# Editing a minibinder against a Chloroflexota AhpC/TSA domain protein

The target was an alkyl hydroperoxide reductase subunit C/thiol-specific antioxidant domain-containing protein from Chloroflexota. The sequence used may represent just one domain.

Target sequence: MISTKELGPRLGTPAANFCVLNHENHVTTLDDLMGERGLVLGFTSDIWEPASIRRVLWFQRHDVQFARMNVKLALVVCNEPHTLYGYSVASVEPVNFPLLADVRRDIHGAFNMEGYAGLVVIDRSYTMRDKWIMPAERVWPKPGELIQTLEAL

Starting minibinder, 63 residues: DDDYSDEEIRKIIKEQKRRFVNLLKPSEGKGSWFTRDQIADILAEMLRRDPDDEFNALVRRLA

Predicted structure:
Amino acid sequence: MISTKELGPRLGTPAANFCVLNHENHVTTLDDLMGERGLVLGFTSDIWEPASIRRVLWFQRHDVQFARMNVKLALVVCNEPHTLYGYSVASVEPVNFPLLADVRRDIHGAFNMEGYAGLVVIDRSYTMRDKWIMPAERVWPKPGELIQTLEAL
Amino acid sequence: DDDYSDEEIRKIIKEQKRRFVNLLKPSEGKGSWFTRDQIADILAEMLRRDPDDEFNALVRRLA
Repeated sequence: MISTKELGPRLGTPAANFCVLNHENHVTTLDDLMGERGLVLGFTSDIWEPASIRRVLWFQRHDVQFARMNVKLALVVCNEPHTLYGYSVASVEPVNFPLLADVRRDIHGAFNMEGYAGLVVIDRSYTMRDKWIMPAERVWPKPGELIQTLEAL
Repeated sequence: DDDYSDEEIRKIIKEQKRRFVNLLKPSEGKGSWFTRDQIADILAEMLRRDPDDEFNALVRRLA
């Protein structure tokens, strides 16, 4: 009676709404995050995990490229706003995108990402267009894979 | 290739931790952004994840 459950959100379905504090203690909704062409929404666990740090650094490396494509970034992280704020100030590279303080994992839950890391791509119509879910071999997708999806939005 | 090597990541983590610890110090400048309760919470989180000697020394000085 146990079925295999698909990880992450079902592609082609509407993205769940949410309301959360970002690392600057500002109330943030999915509408606030949406870019002109879409949104890359990342999911990671505790900011102190080395894997989480790699994921933030990856976003920091590629955020200008996403901005040129009119796609915004945000990262859902399981820490309090004050921890994420301190992280953003201490970071060796600028954090030019919201870190969303998913302390109780409500956003992880709504996106069926609880216990997992990954990326989801949401188009300007609020439809789930693509996803990459841990625990795949790779920490994050290769930039080319993501860029290809973004170009098609 | 676009990602940091394991060695680069270790260096970055160490540097960022050192910067964060300095933010928590009351007389070091930017650390005034945190309340005492927030500092205690952050330190508790860090100790669970990385119980190195430098972090323990900081906790003793802040207590």

The site spanned two mostly helical stretches of the target, Pro50 to Arg61 and His82 to Ala90, along with loop residues such as Trp48 and Val92. The binder met it with its first two helices and neighboring loops. All structures and binding changes here came from computation, and none was checked by experiment.

## Candidate 1: aspartate 6 to isoleucine, isoleucine 12 to valine

In the binder's first helix, Asp6 formed a salt bridge with the target's Arg54, while Ile12 rested against the target's Leu57 and Val92. Together, the edits were predicted to be neutral, and the starting design remained the running best. Isoleucine 6 found no lasting partner, but the smaller valine kept both hydrophobic contacts. The salt bridge appeared dispensable.

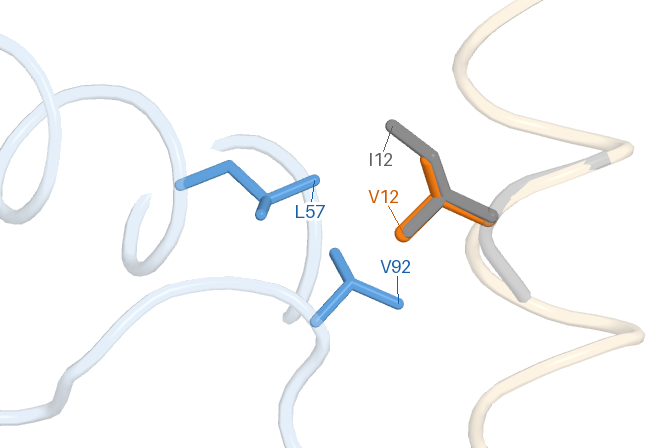
Isoleucine 12 to valine beside Leu57 and Val92, with the old side chain gray, the new one orange and target residues blue. Throughout, dashed lines are the polar contacts of just the one model drawn; some don't hold up in repeat predictions, and the text doesn't count them.

## Candidate 2: leucine 23 to serine, arginine 49 to asparagine

Leu23, in the binder's first helix, touched the target's Gly86 and Val89. Arg49, in its second, lay against the target's Trp48 and formed salt bridges with Asp46 and Glu49. The modelled interaction hardly changed. Serine only grazed Val89, while asparagine hydrogen-bonded to Asp46 and still touched Trp48 and Glu49, perhaps making up for the lost charge.

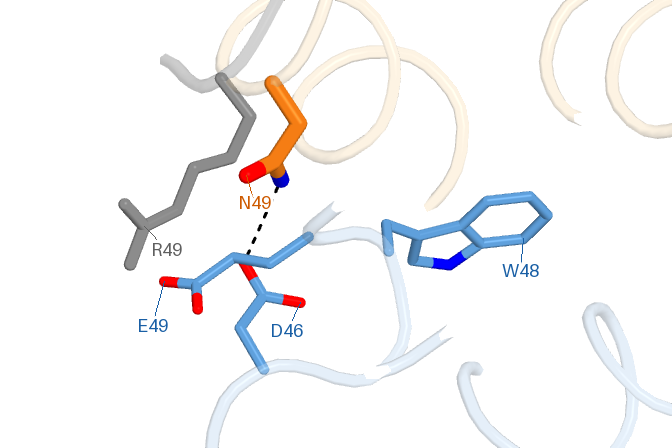
Arginine 49 to asparagine near the target's Asp46, Trp48 and Glu49.

## Candidate 3: glutamine 16 to isoleucine

From the binder's first helix, Gln16 hydrogen-bonded to the target's Tyr87, Ser91 and the backbone of Val92. The isoleucine version was a better predicted binder and became the running best. The new side chain nestled against the target's Trp48, Tyr87 and Ala90. Covering this hydrophobic patch was probably worth more than the hydrogen bonds, which must compete with water.

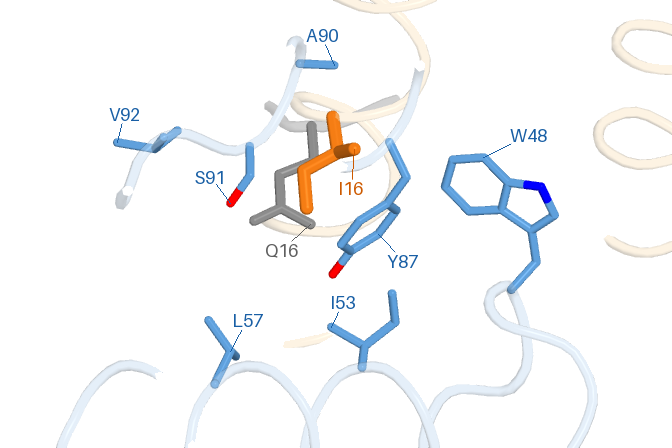
Glutamine 16 to isoleucine among target residues including Trp48, Tyr87, Ala90 and Ser91.

## Candidate 4: isoleucine 13 to threonine, phenylalanine 34 to tryptophan

The binder's Ile13 covered the target's Pro50 and Ile53. Phe34, in the loop between the binder's first two helices, leaned on the target's His82 and Tyr85. With both edits, the modelled interaction got weaker. Threonine scarcely reached Ile53, and tryptophan left Tyr85 for Gly86 while hydrogen-bonding to the His82 backbone. Either loss of packing could have been responsible.

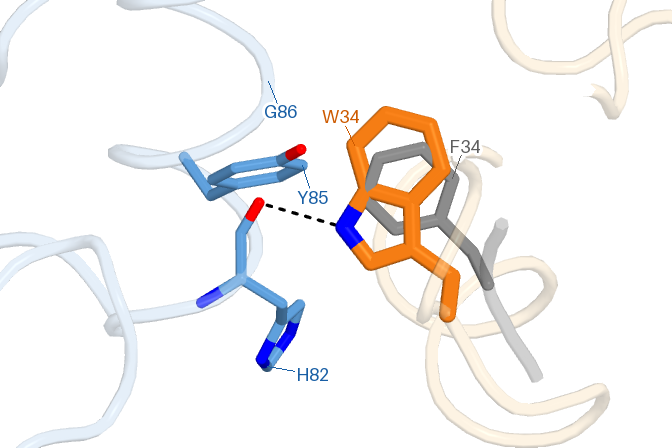
Phenylalanine 34 to tryptophan beside the target's His82, Tyr85 and Gly86.

## Candidate 5: isoleucine 9 to glutamine, glutamate 45 to glutamine

Ile9, in the binder's first helix, sat against the target's Pro50 and Arg54. Glu45, in its second, hydrogen-bonded to the target's Thr83. This candidate was expected to be a much weaker binder. Glutamine 9 hydrogen-bonded to Arg54 but left Pro50, and glutamine 45 added hydrogen bonds to the target's Trp48 and Asn79. These apparently could not offset the loss of hydrophobic cover, negative charge or both.

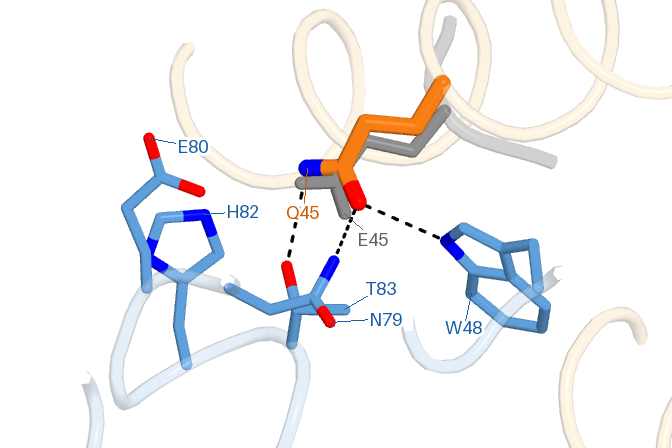
Glutamate 45 to glutamine near the target's Trp48, Asn79 and Thr83.

## Candidate 6: isoleucine 9 to valine, glutamate 45 to arginine

Here the binder's Ile9, on the target's Pro50 and Arg54, was shortened, and Glu45, by the target's Thr83, had its charge reversed. The pair was predicted to be deleterious. Valine lost Pro50, and arginine abandoned Thr83 for a salt bridge with the target's Asp46 and a hydrogen bond to its Cys78 backbone. Uncovering Pro50 was again a plausible cost, though inseparable from the other edit.

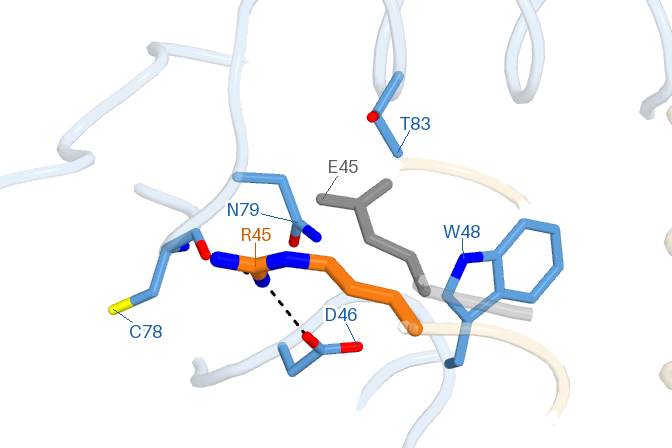
Glutamate 45 to arginine near the target's Asp46, Cys78 and Thr83.

## Candidate 7: phenylalanine 34 to isoleucine, glutamine 38 to glutamate

The binder's Phe34 touched the target's His82 and Tyr85, and Gln38, in the second helix, also touched His82. The result was a far poorer predicted binder. Both replacements kept those partners, so their contacts offered little explanation. Losing a flat aromatic face may have mattered, as may the added charge.

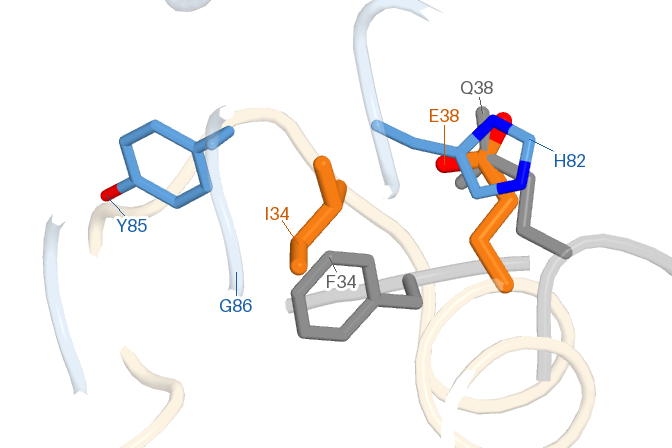
Phenylalanine 34 to isoleucine and glutamine 38 to glutamate by the target's His82 and Tyr85.

## Candidate 8: phenylalanine 34 to glycine

This edit removed the binder's ring from the target's His82 and Tyr85. The modelled interaction got much weaker. Glycine made no persistent contact, and the binder's Ile16 also slipped off the target's Ala90. The ring probably anchored this loop, which glycine's flexibility may have loosened further.

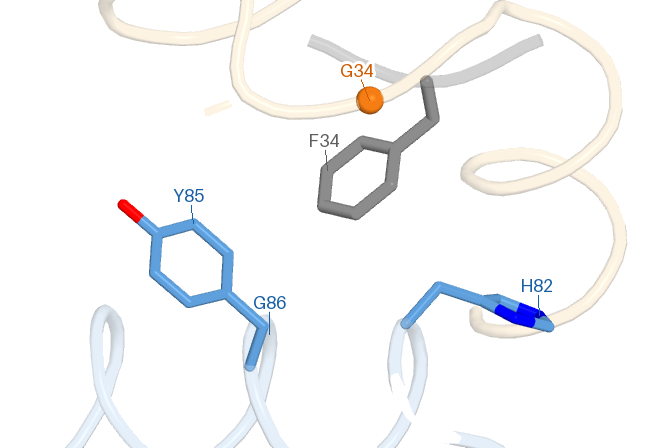
Phenylalanine 34 to glycine beside the target's His82, Tyr85 and Gly86.

## Candidate 9: arginine 49 to lysine

In the running best, the binder's Arg49 touched the target's Trp48 and paired with its Glu49. Lysine was predicted to be neutral and was not adopted. It preserved both interactions and also reached the target's Asp46. As with asparagine, this position seemed tolerant of another polar side chain.

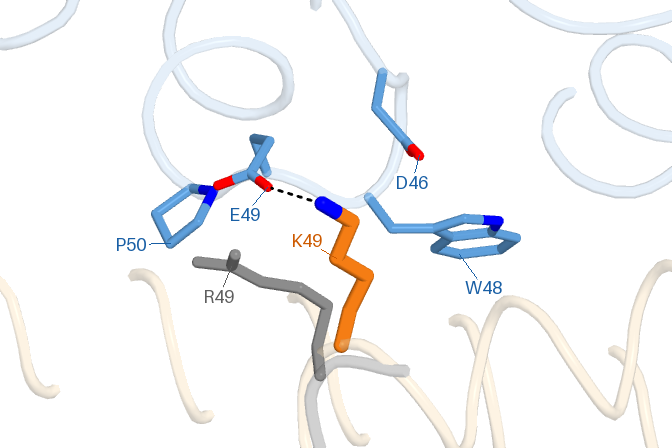
Arginine 49 to lysine near the target's Asp46, Trp48 and Glu49.

## Candidate 10: glutamate 45 to alanine, arginine 49 to lysine

The binder's Glu45 bonded to the target's Thr83, and its Arg49 to the target's Glu49. Replacing both gave a poorer predicted binder. Lysine held the salt bridge, but alanine lost Thr83 and merely brushed the target's Trp48. Since lysine alone had been neutral, removing the glutamate was the likely cause.

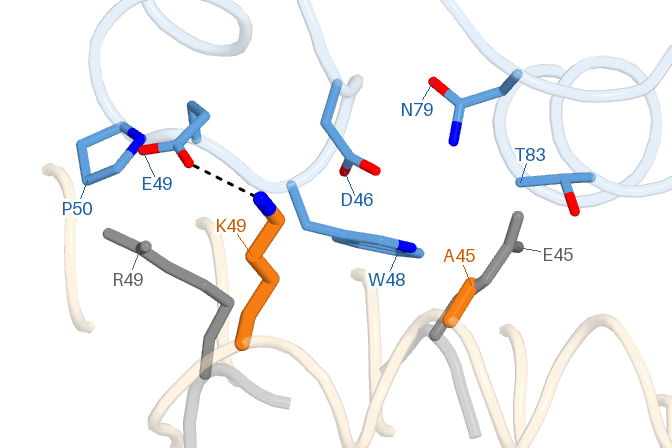
Glutamate 45 to alanine and arginine 49 to lysine near the target's Trp48, Glu49 and Thr83.

## Candidate 11: phenylalanine 20 to histidine, leucine 23 to arginine

Phe20, in the binder's first helix, lay among the target's Trp48, Thr83, Gly86, Tyr87 and Ala90, with the binder's Leu23 alongside on Gly86 and Val89. These edits were predicted to be strongly deleterious. The complex could not be modelled reliably, leaving no new contacts to interpret. Polar and charged groups plausibly suited this largely hydrophobic surface poorly, though neither edit was tested alone.

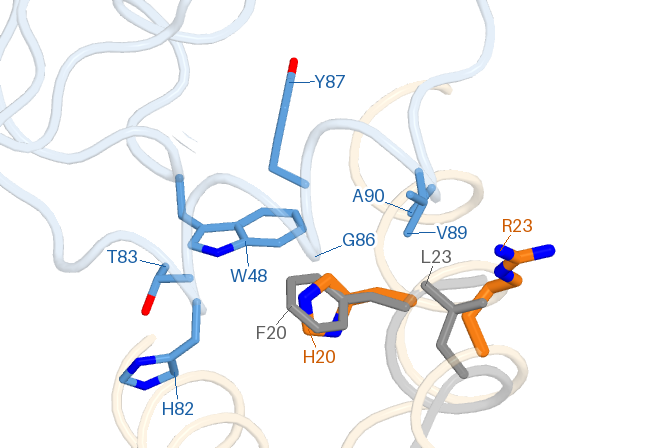
Phenylalanine 20 to histidine and leucine 23 to arginine by the target's Trp48, Gly86, Tyr87 and Val89.

## Candidate 12: aspartate 1 to leucine, leucine 58 to lysine

At the binder's N-terminus, Asp1 only skimmed the target's Trp58, Arg61 and Pro143. Leu58, in the binder's third helix, had no regular target contact. The modelled interaction got stronger, and both edits entered the running best. Leucine 1 settled against the target's Arg54, Arg55, Trp58 and Trp140, its backbone hydrogen-bonding to Arg54, while lysine 58 stayed off the interface. Tryptophan rings and arginine stems offer good hydrophobic packing, making leucine the likelier contributor, although it was never tested separately.

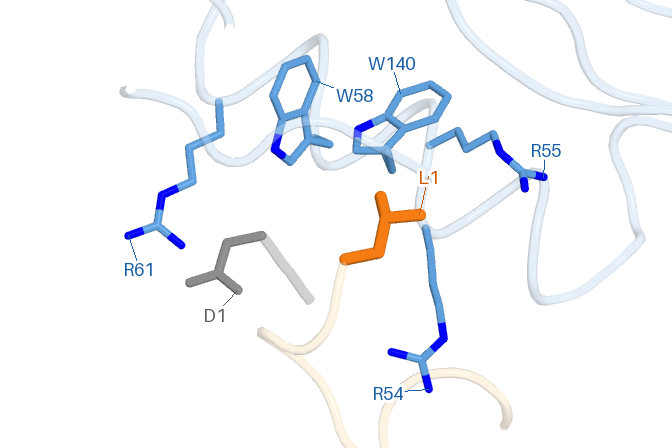
Aspartate 1 to leucine among the target's Arg54, Arg55, Trp58, Arg61 and Trp140.

## Candidate 13: aspartate 6 to glutamate, lysine 17 to methionine

Along the binder's first helix, Asp6 paired with the target's Arg54, and Lys17 lay against the target's Trp48. This version was expected to be a weaker binder. Both interactions survived, leaving the cause unclear. Lysine's positive charge may have suited the tryptophan ring or the acidic target residues nearby.

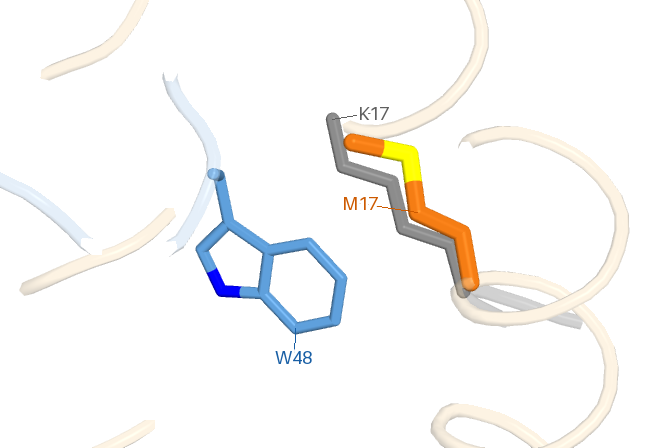
Lysine 17 to methionine beside the target's Trp48.

## Candidate 14: aspartate 2 to glutamate

Asp2, in the binder's N-terminal loop, had only a glancing contact with the target's Arg54. Lengthening it was predicted to be deleterious. Glutamate had no stable partner, but so small a contact change did not explain the result.

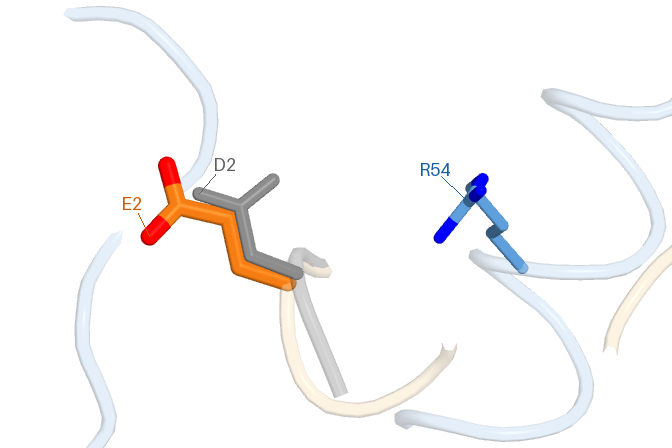
Aspartate 2 to glutamate near the target's Arg54.

## Candidate 15: glutamate 45 to glutamine, arginine 49 to tyrosine

The binder's Glu45 now hydrogen-bonded to the target's Thr83 and Glu80 backbone, despite Glu80's like charge. The binder's Arg49 still paired with the target's Glu49. Neutralizing both weakened the modelled interaction. Glutamine traded Glu80 for hydrogen bonds to the target's Trp48 and Asn79, and tyrosine kept arginine's packing without its salt bridge. Asparagine had been tolerated without that bridge, so the glutamine or tyrosine's bulk seemed likelier causes.

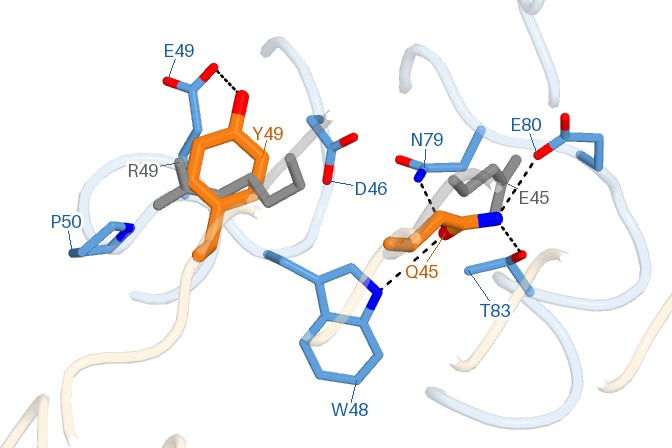
Glutamate 45 to glutamine and arginine 49 to tyrosine near the target's Trp48, Glu49, Glu80 and Thr83.

## Candidate 16: arginine 19 to tyrosine

Arg19, in the binder's first helix, rested on the target's Ala90. Tyrosine made a much poorer predicted binder. It reached the target's Val89 as well as Ala90, but the binder's Lys17 and Phe20 both left the target's Trp48. The rigid ring may have nudged the helix away from more valuable contacts.

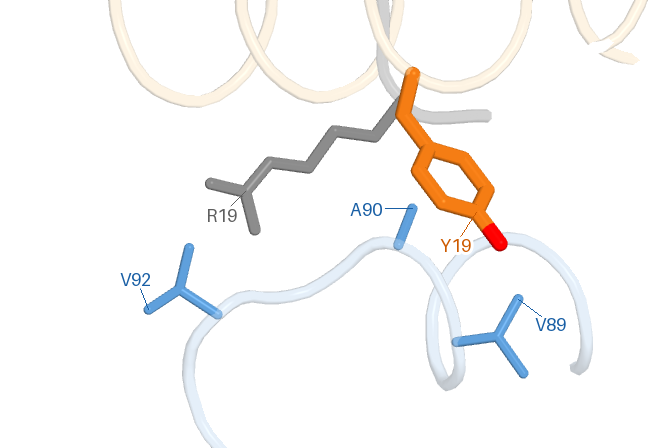
Arginine 19 to tyrosine by the target's Val89, Ala90 and Val92.

## Candidate 17: leucine 23 to methionine, glutamate 45 to glutamine

The binder's Leu23 covered the target's Gly86, Val89 and Ala90, while its Glu45 bonded to the target's Thr83 and Glu80 backbone. The modelled interaction became far weaker. Methionine retained only Val89, and glutamine again exchanged Glu80 for hydrogen bonds to the target's Trp48 and Asn79. Serine's earlier tolerance at position 23 pointed toward the glutamine, though both edits may have contributed.

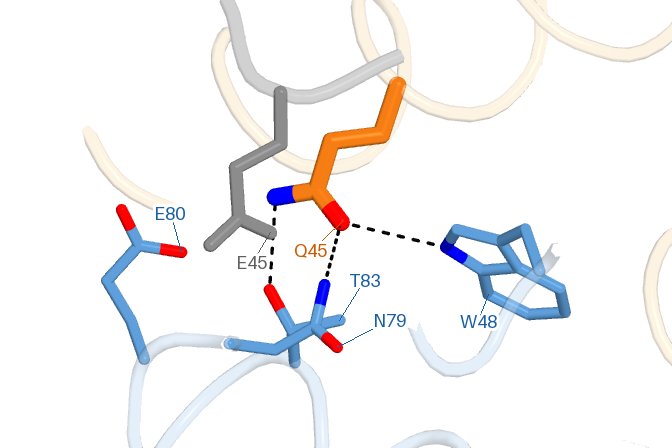
Glutamate 45 to glutamine among the target's Trp48, Asn79, Glu80 and Thr83.

## The final design

Candidate 12 was the best overall, carrying aspartate 1 to leucine, glutamine 16 to isoleucine and leucine 58 to lysine. It was expected to be a much stronger binder than the starting design, and its interface was modelled with confidence.

Final sequence: LDDYSDEEIRKIIKEIKRRFVNLLKPSEGKGSWFTRDQIADILAEMLRRDPDDEFNAKVRRLA

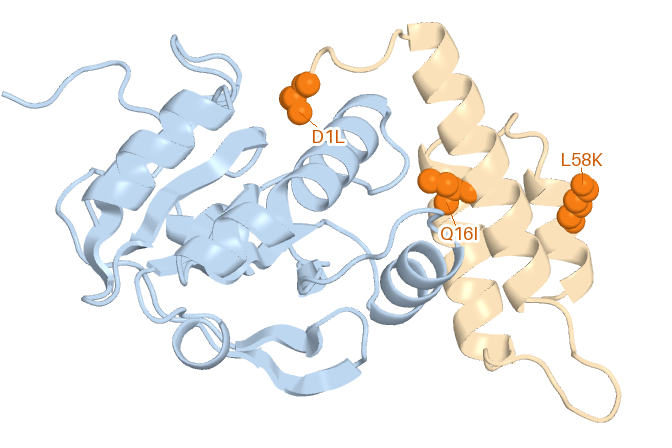
The final complex, with the target pale blue, the binder pale orange and side chains that differ from the start as orange spheres.

## What this target wants from a binder

The predictions favored hydrophobic packing, most clearly from isoleucine at binder position 16, against the target's Trp48, Tyr87 and Ala90, and phenylalanine at 34, against its His82 and Tyr85. Paired edits also supported leucine at 1 by the target's Trp58 and Trp140, isoleucines at 9 and 13 over its Pro50, and phenylalanine at 20 by its Trp48 and Gly86.

Among the binder's polar residues, they favored keeping aspartate at 2, arginine at 19 and glutamate at 45, facing the target's Thr83. Every candidate that replaced that glutamate was a poorer predicted binder, though each carried another edit. Binder position 49 accepted arginine, lysine or asparagine.

The changes to avoid, according to the predictions, were stripping the ring from binder position 34, placing tyrosine at 19, making 20 and 23 polar together, and giving up hydrophobic cover for extra hydrogen bonds or salt bridges.